# Side-chain swaps in a minibinder against a Clostridium TIGR04540 family protein

The binder covers a largely helical surface of a TIGR04540 family protein from Clostridium, where acidic side chains lie among aromatic and aliphatic ones.

Target sequence: MRAKYKNPKDLGISLKDLVDLYQDNLMEFDHLEEKVTKIVEASKEIFYKNGKIATKIADILEPERIEIINGILAEK

Starting binder, 75 residues: PSAAVRGARLALNNARNFVEENEDESELDELERLIRRLERALEQQSPEFREITMQLQRALRTARRVLRDRRRRAQ

This is the structural model for those sequences.
């Protein structure tokens, strides 16, 4: 996984894959928390648009994965 | 709280929201049962909460898929 992403598609796919690993019990929750937090912080400018998850990223993640990611980010 | 407990609480929150948003759907009994089981396991600090979390997550993914497919067929 990259620490920083240049385009929204690559960022969205990377986050999707992380959430899928967690939901398939191939990654522990603390690992998911750490990776999601670091990736979003490093790439804030492409993850967020107008205070919301960028549309291109939201489309890739779909609502189910967004709920998990938002739950992690809200704990900060 | 431990990371495992934080994960369980997130799964509970997401499952509760799904049930609340889909009150008119039949076939939510398993989700509601698993929600109650996980709530009790967390309250009692039962080590079973990890397995119940996995069961709840699987049930939630299945329910979302079933509902999505049903809605696609309906219109």
């Amino acid at each position: 996984m990259r620490a920083k992403y240049k385009n929204p598609k690559d960022l969205g796919i990377s986050l999707k894959d992380l959430v899928d690993l967690y939901q398939d019990n191939l990654m522990e929750f603390d690992h998911l928390e750490e990776k999601v937090t670091k990736i979003v912080e490093a790439s804030k400018e492409i993850f967020y648009k107008n205070g919301k998850i960028a549309t291109k990223i939201a489309d890739i993640l779909e609502p189910e994965r967004i709920e998990i990611i938002n739950g992690i980010l809200a704990e900060k | 709280p431990s990371a495992a407990v934080r994960g369980a609480r997130l799964a509970l929150n997401n499952a509760r929201n799904f049930v609340e948003e889909n009150e008119d759907e039949s076939e939510l009994d398993e989700l509601e049962r698993l929600i109650r089981r996980l709530e009790r396991a967390l309250e009692q600090q039962s080590p079973e909460f990890r397995e119940i979390t996995m069961q709840l997550q699987r049930a939630l993914r299945t329910a979302r898929r079933v509902l999505r497919d049903r809605r696609r067929r309906a219109q």

The binder's first helix meets target Phe29, Asp30, Glu33, Glu67, Ile68 and Gly71, while its third meets target Tyr22, Gln23, Asn25, Glu28, Glu64 and Glu67. All structures and interface effects described here are computed, not measured. Each mutant introduces swaps into the template, the best binder so far, and residues belong to the binder unless assigned to the target.

1. In p.Ala3Glu/p.Met54Gln, the original alanine rests against target Asp30 and the methionine against target Asn25. Provided both swaps are present, the binder's hold is predicted to loosen greatly, and the template stays. No reliable bound arrangement emerges. Repulsion between Glu3 and target Asp30 is plausible, but cannot be separated from the loss of methionine.

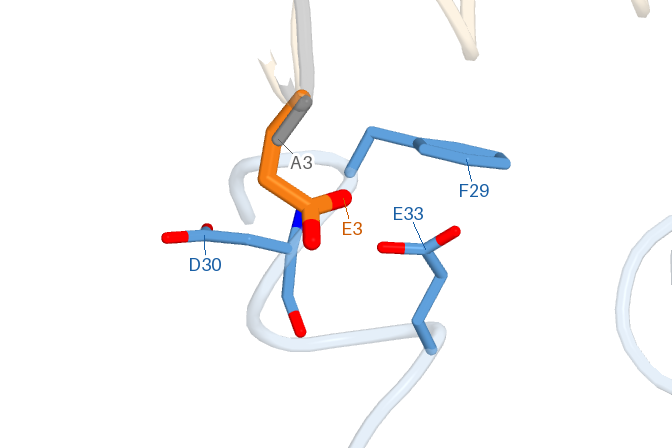
The p.Ala3Glu swap, overlaid on the template's pose near target Phe29, Asp30 and Glu33, with the old side chain gray, the new one orange and target residues blue. Dashes in these pictures mark polar contacts in a single prediction; some don't hold up in repeat predictions, and the text doesn't count them.

2. The mutant p.Asn13Arg/p.Met54Ile replaces an asparagine with no stable partner and the methionine on target Asn25. Of this pair, the prediction is that it improves affinity, and it becomes the template. Ile54 keeps the contact, Arg13 grazes target Gly71, and Arg61 gains a salt bridge to target Asp24. The branched isoleucine may seat the third helix better, although neither swap is tested alone.

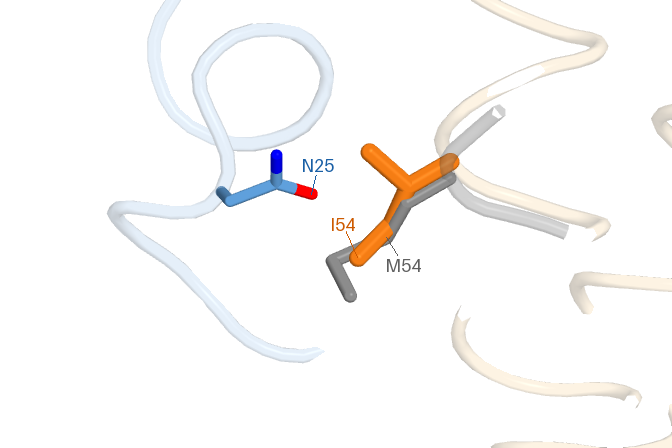
The p.Met54Ile swap beside target Asn25.

3. Before p.Ala3Ile/p.Leu10Trp/p.Arg50Tyr, Ala3 touches target Asp30, Leu10 sits among target Phe29, Ile68 and Gly71, and Arg50 pairs with target Glu28. When these swaps are applied, modelled contact weakens sharply, and they are discarded. The binder cannot be placed with confidence, perhaps because the bulkier residues push the first helix away.

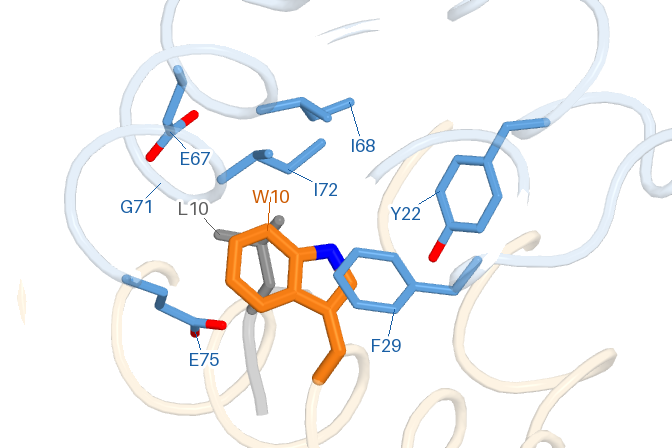
The p.Leu10Trp swap among target Phe29, Ile68 and Gly71.

4. The swaps p.Arg6Gly/p.Gln57Ala remove an arginine that lies on target Phe29 and pairs with target Glu33, and a glutamine hydrogen-bonded to target Tyr22. Predicted binding under these swaps is severely impaired, and the template stands. No dependable complex is found, probably because such small residues cannot replace the polar links from either helix.

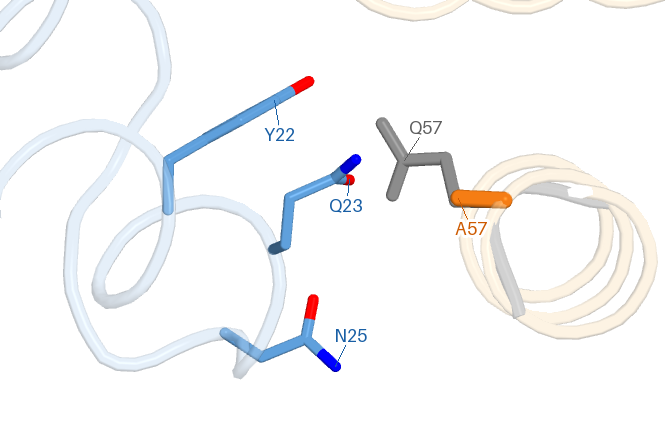
The p.Gln57Ala swap on the template's pose, with target Tyr22, Gln23 and Asn25.

5. In p.Arg6Tyr/p.Arg50Gln, the outgoing arginines form salt bridges with target Glu33 and Glu28, respectively. Computed binding by this mutant trails far behind that of the template, which is kept. Its placement is uncertain, but losing two positive charges plausibly reduces attraction to this acidic surface.

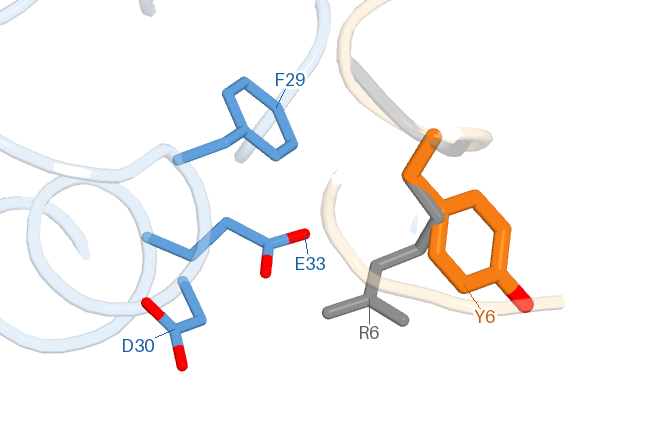
The p.Arg6Tyr swap on the template's pose, with target Phe29, Asp30 and Glu33.

6. The pair p.Ile54Leu/p.Arg64His alters the isoleucine on target Asn25 and an arginine that lies along target Glu64 and pairs with target Glu67. With both, the binder is expected to hold the target much less firmly, and the pair is set aside. No trustworthy geometry is available to show whether altered branching, lost charge or their combination is responsible.

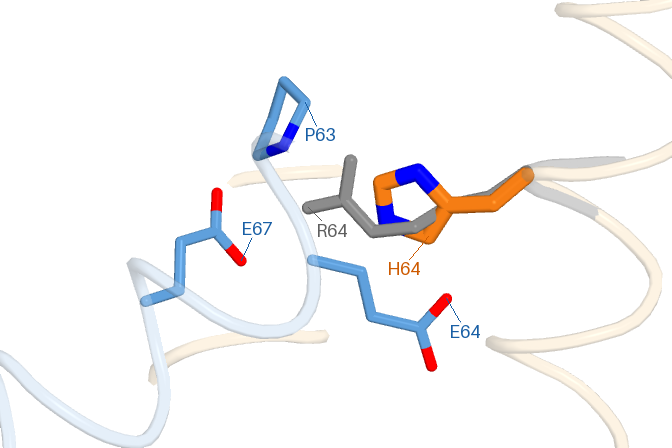
The p.Arg64His swap on the template's pose, with target Pro63, Glu64 and Glu67.

7. Before p.Gly7Ala/p.Arg13Thr/p.Asn14Leu, Gly7 skims target Tyr22 and Phe29, Arg13 grazes target Gly71, and Asn14 rests on target Glu67. Provided all three swaps are present, the predicted hold tightens, and they are carried forward. Ala7 now meets target Phe29, Leu14 stays against target Glu67, and Arg6 adds packing against target Glu33, while Thr13 has no stable partner. Arg50 loses its bridge to target Glu28, and Ile54 and Gln57 stop packing against target Asn25 and Tyr22. A steadier, more hydrophobic first helix may outweigh these losses, since alanine and leucine both favor helices.

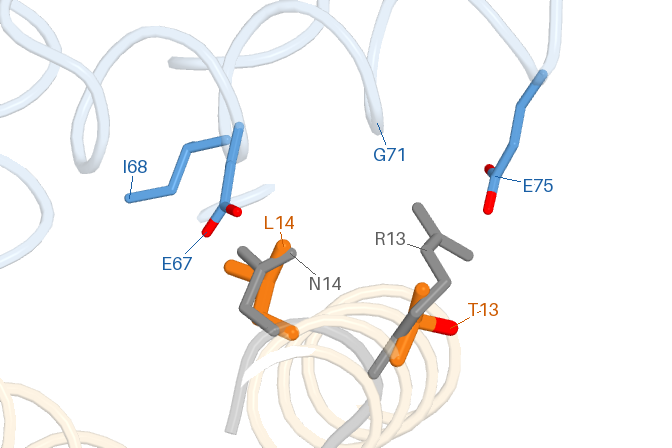
The p.Asn14Leu and p.Arg13Thr swaps near target Glu67, Ile68 and Gly71.

8. The mutant p.Leu14Arg/p.Ile54Glu changes the leucine on target Glu67 and an isoleucine now without a lasting contact. The pair greatly weakens predicted affinity and is dropped. Arg14 forms salt bridges with target Glu64 and Glu67 and touches target Ile68, so the contacts do not explain the result. Glu54 has no stable partner, though its charge may be unfavorable near an acidic target.

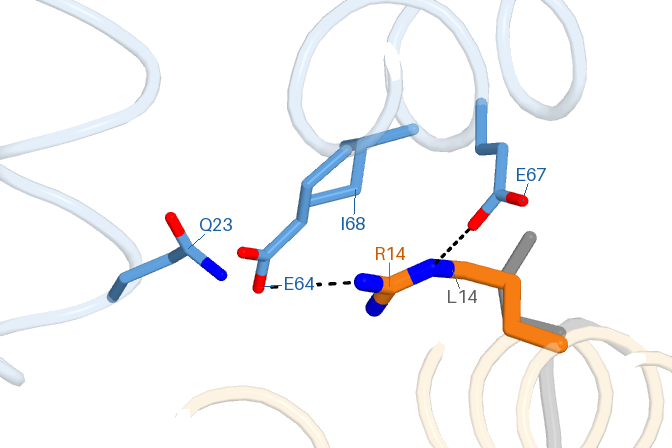
The p.Leu14Arg swap with target Glu64, Glu67 and Ile68.

9. In p.Leu14Met/p.Arg64Glu, both original residues contact target Glu67, and the arginine also lies along target Glu64. When the swaps are applied, contact is expected to weaken, so the template remains. Met14 reaches target Glu67 and Ile68, and Asn17 gains a hydrogen bond to target Glu67. However, binder Glu64 sits close to target Glu64, and their repulsion probably outweighs these additions.

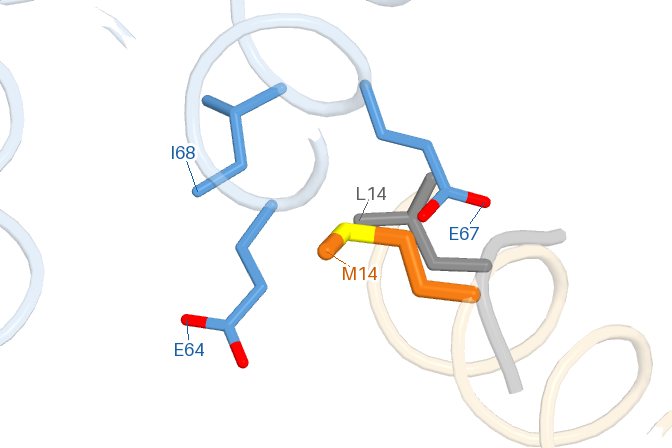
The p.Leu14Met swap with target Glu64, Glu67 and Ile68.

10. The swaps p.Leu10Val/p.Gln57Leu replace the leucine against target Phe29 and Ile68 and the glutamine bonded to target Tyr22. Modelled binding under them is heavily impaired, and neither is retained. No convincing complex results. Valine may be too short for the hydrophobic patch, and a leucine side chain cannot form the hydrogen bond.

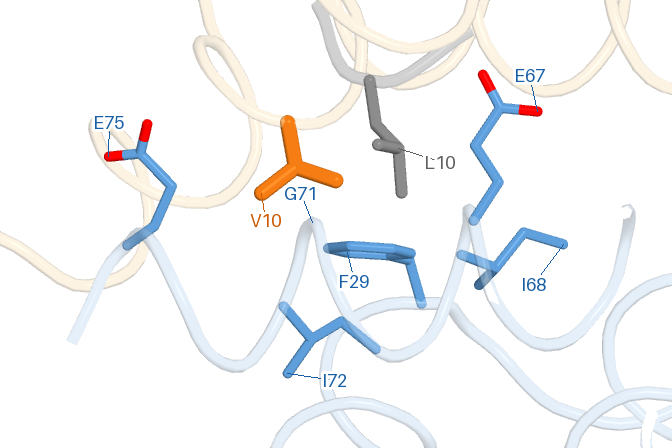
The p.Leu10Val swap with target Phe29, Ile68 and Gly71.

11. In p.Ala3Phe/p.Leu14Asn/p.Gln57Ile, the original residues contact target Asp30, Glu67 and Tyr22, respectively. Predicted binding by this mutant falls far short of the template's, and it is discarded. Its position is unresolved, leaving crowding at position 3, poorer packing at 14 and the missing hydrogen bond at 57 as possible causes.

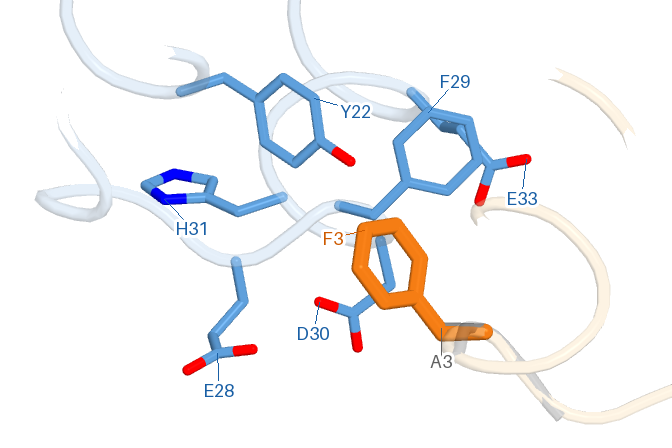
The p.Ala3Phe swap on the template's pose, with target Phe29, Asp30 and Glu33.

12. The pair p.Ala3Tyr/p.Arg6His replaces the alanine on target Asp30 and the arginine spanning target Phe29 and Glu33. With these swaps, the binder is predicted to grip far less firmly, and the template is unchanged. No clear binding mode appears. Tyrosine may not fit, and the short, mostly neutral histidine is unlikely to sustain the salt bridge.

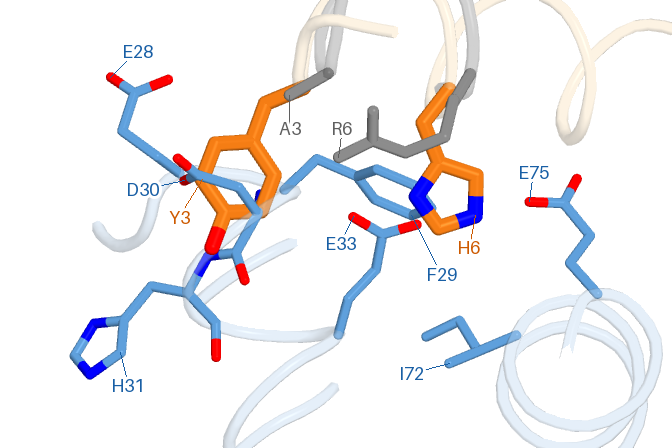
The p.Ala3Tyr and p.Arg6His swaps on the template's pose, with target Phe29, Asp30 and Glu33.

13. Before p.Ala3Phe/p.Leu10Lys/p.Arg58Gly, Ala3 meets target Asp30, Leu10 meets target Phe29 and Ile68, and Arg58 brushes target Asn25. Provided all three are made, the computed hold loosens drastically, and none is kept. The binder has no reliable placement. Besides the bulk at position 3, lysine would bring charge to a hydrophobic patch, and glycine may destabilize the third helix.

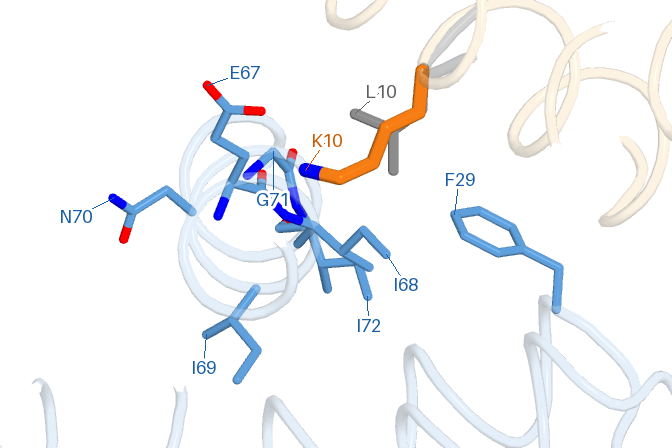
The p.Leu10Lys swap on the template's pose, with target Phe29, Ile68 and Gly71.

14. The mutant p.Arg6Trp/p.Arg61Ser/p.Arg68Lys alters three arginines: Arg6 engages target Phe29 and Glu33, Arg61 hydrogen-bonds to the backbone of target Gln23, and Arg68 skims target Glu64. This set weakens predicted affinity by a wide margin and is dropped. The bound geometry is uncertain, but lost polar links at 6 and 61 seem likelier causes than the conservative swap at 68.

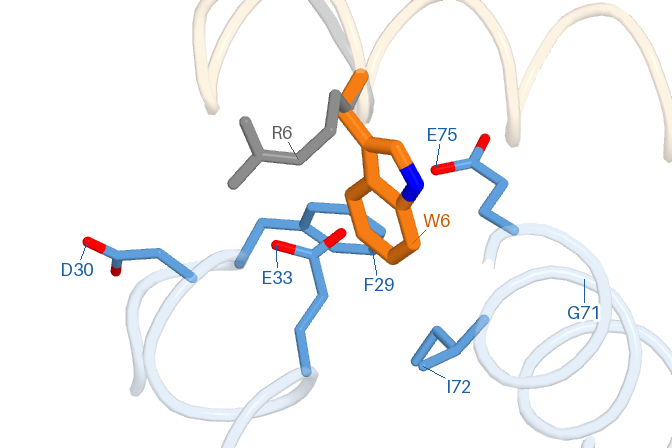
The p.Arg6Trp swap on the template's pose, with target Phe29, Asp30 and Glu33.

15. In p.Leu14Met/p.Ala59Thr, the leucine touches target Glu67 and the alanine has no consistent target contact. When the swaps are applied, modelled contact strengthens, and the mutant becomes the template. Met14 reaches target Ile68 as well as Glu67, while Thr59 stays unengaged. The longer, flexible methionine is the likelier contributor, which would implicate the charge reversal in mutant 9, but it is never tested alone.

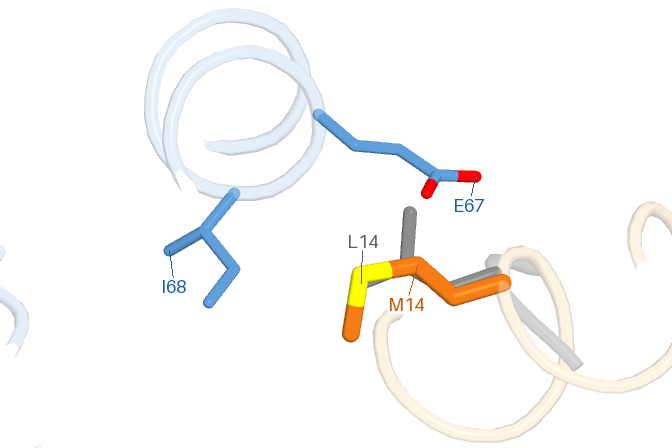
The p.Leu14Met swap beside target Glu67 and Ile68.

16. Before p.Ala3Ile/p.Arg6Lys/p.Arg64Glu, Ala3 touches target Asp30, Arg6 engages target Phe29 and Glu33, and Arg64 bridges target Glu64 and Glu67. Expected binding under these swaps is greatly impaired, and the template stands. No credible complex emerges. Charge repulsion at 64 may compound crowding at 3 and the shorter reach of lysine at 6.

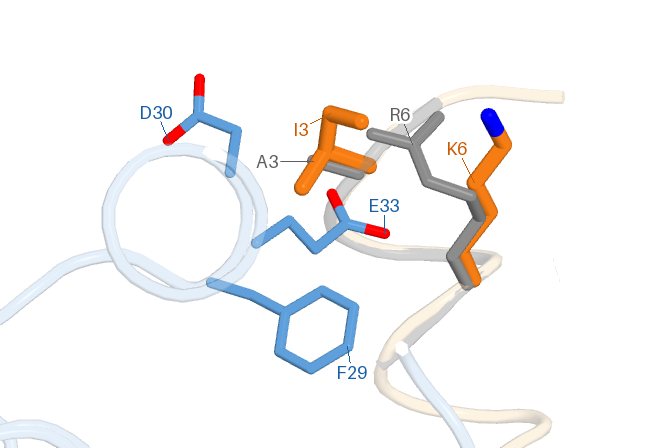
The p.Ala3Ile and p.Arg6Lys swaps on the template's pose, with target Phe29, Asp30 and Glu33.

17. The pair p.Ala11Thr/p.Arg64His replaces an alanine without a stable partner and the arginine bridging target Glu64 and Glu67. Predicted binding by this mutant surpasses that of the template, which it replaces. His64 rests on target Glu64 without either salt bridge, Thr11 brushes target Tyr22, and Asn17 hydrogen-bonds to target Glu67. The bridges appear dispensable here, so the outcome of mutant 6 may reflect Leu54 or the earlier background.

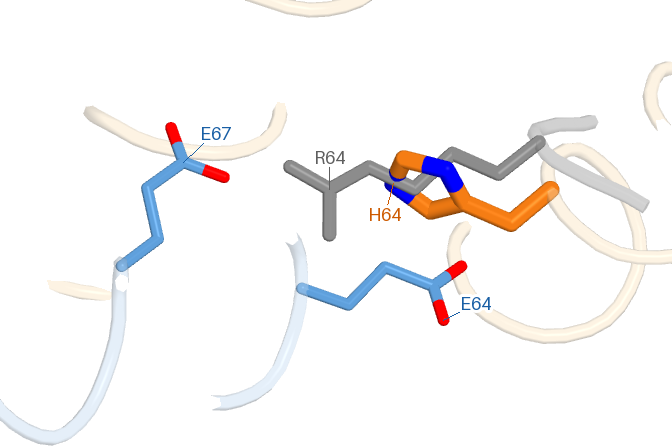
The p.Arg64His swap beside target Glu64 and Glu67.

18. In p.Leu10Phe/p.Arg68Phe, the leucine lies against target Phe29 and Ile68, and the arginine just reaches target Glu62. With both swaps, the binder is predicted to hold far less firmly, and they are discarded. Phe10 adds target Gly71 and Ile72, Phe68 covers target Glu62 and Pro63, and Arg6 and Arg61 gain contacts with target Asp30 and Glu64, respectively. Yet Met14 and Asn17 lose their contacts, and Glu21 approaches the like-charged target Glu67. The rings may therefore shift the binder into a poorer position.

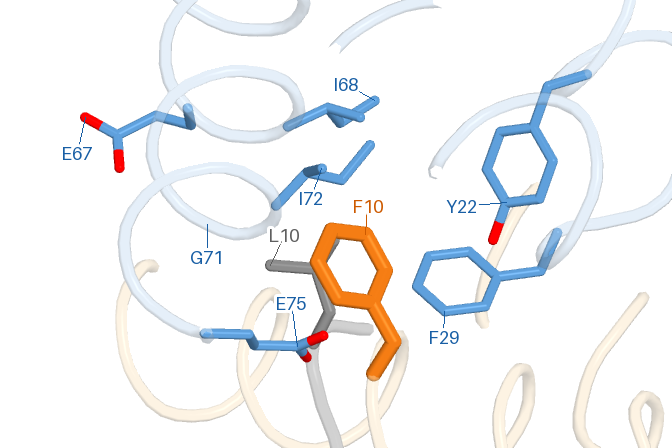
The p.Leu10Phe swap among target Phe29, Ile68, Gly71 and Ile72.

The best design is mutant 17, whose predicted binding far exceeds that of the starting binder and whose interface is modelled with confidence. It carries p.Gly7Ala/p.Ala11Thr/p.Asn13Thr/p.Asn14Met/p.Met54Ile/p.Ala59Thr/p.Arg64His.

Final sequence: PSAAVRAARLTLTMARNFVEENEDESELDELERLIRRLERALEQQSPEFREITIQLQRTLRTAHRVLRDRRRRAQ

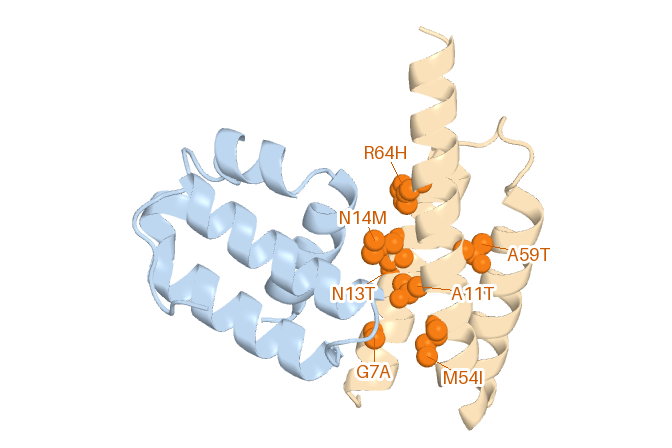
The final complex, with the target pale blue, the binder pale orange and side chains that differ from the start as orange spheres.

Because the swaps always come in groups, preferences at single positions remain inferences. On the first helix, the predictions favor a fitted hydrophobic face over target Phe29 and Ile68: alanine at 7, leucine at 10 and a flexible methionine at 14. Around it they favor a small residue at 3 beside target Asp30, arginine at 6 for target Phe29 and Glu33, and asparagine at 17 to bond with target Glu67. On the third helix, they favor glutamine at 57 for target Tyr22, arginine at 61 for target Gln23 and Asp24, and histidine or arginine at 64 against target Glu64. They disfavor bulk at 3, a larger, smaller or charged residue at 10, replacement of the polar partners at 6, 57 and 61, and acidic side chains facing the target's own carboxylates.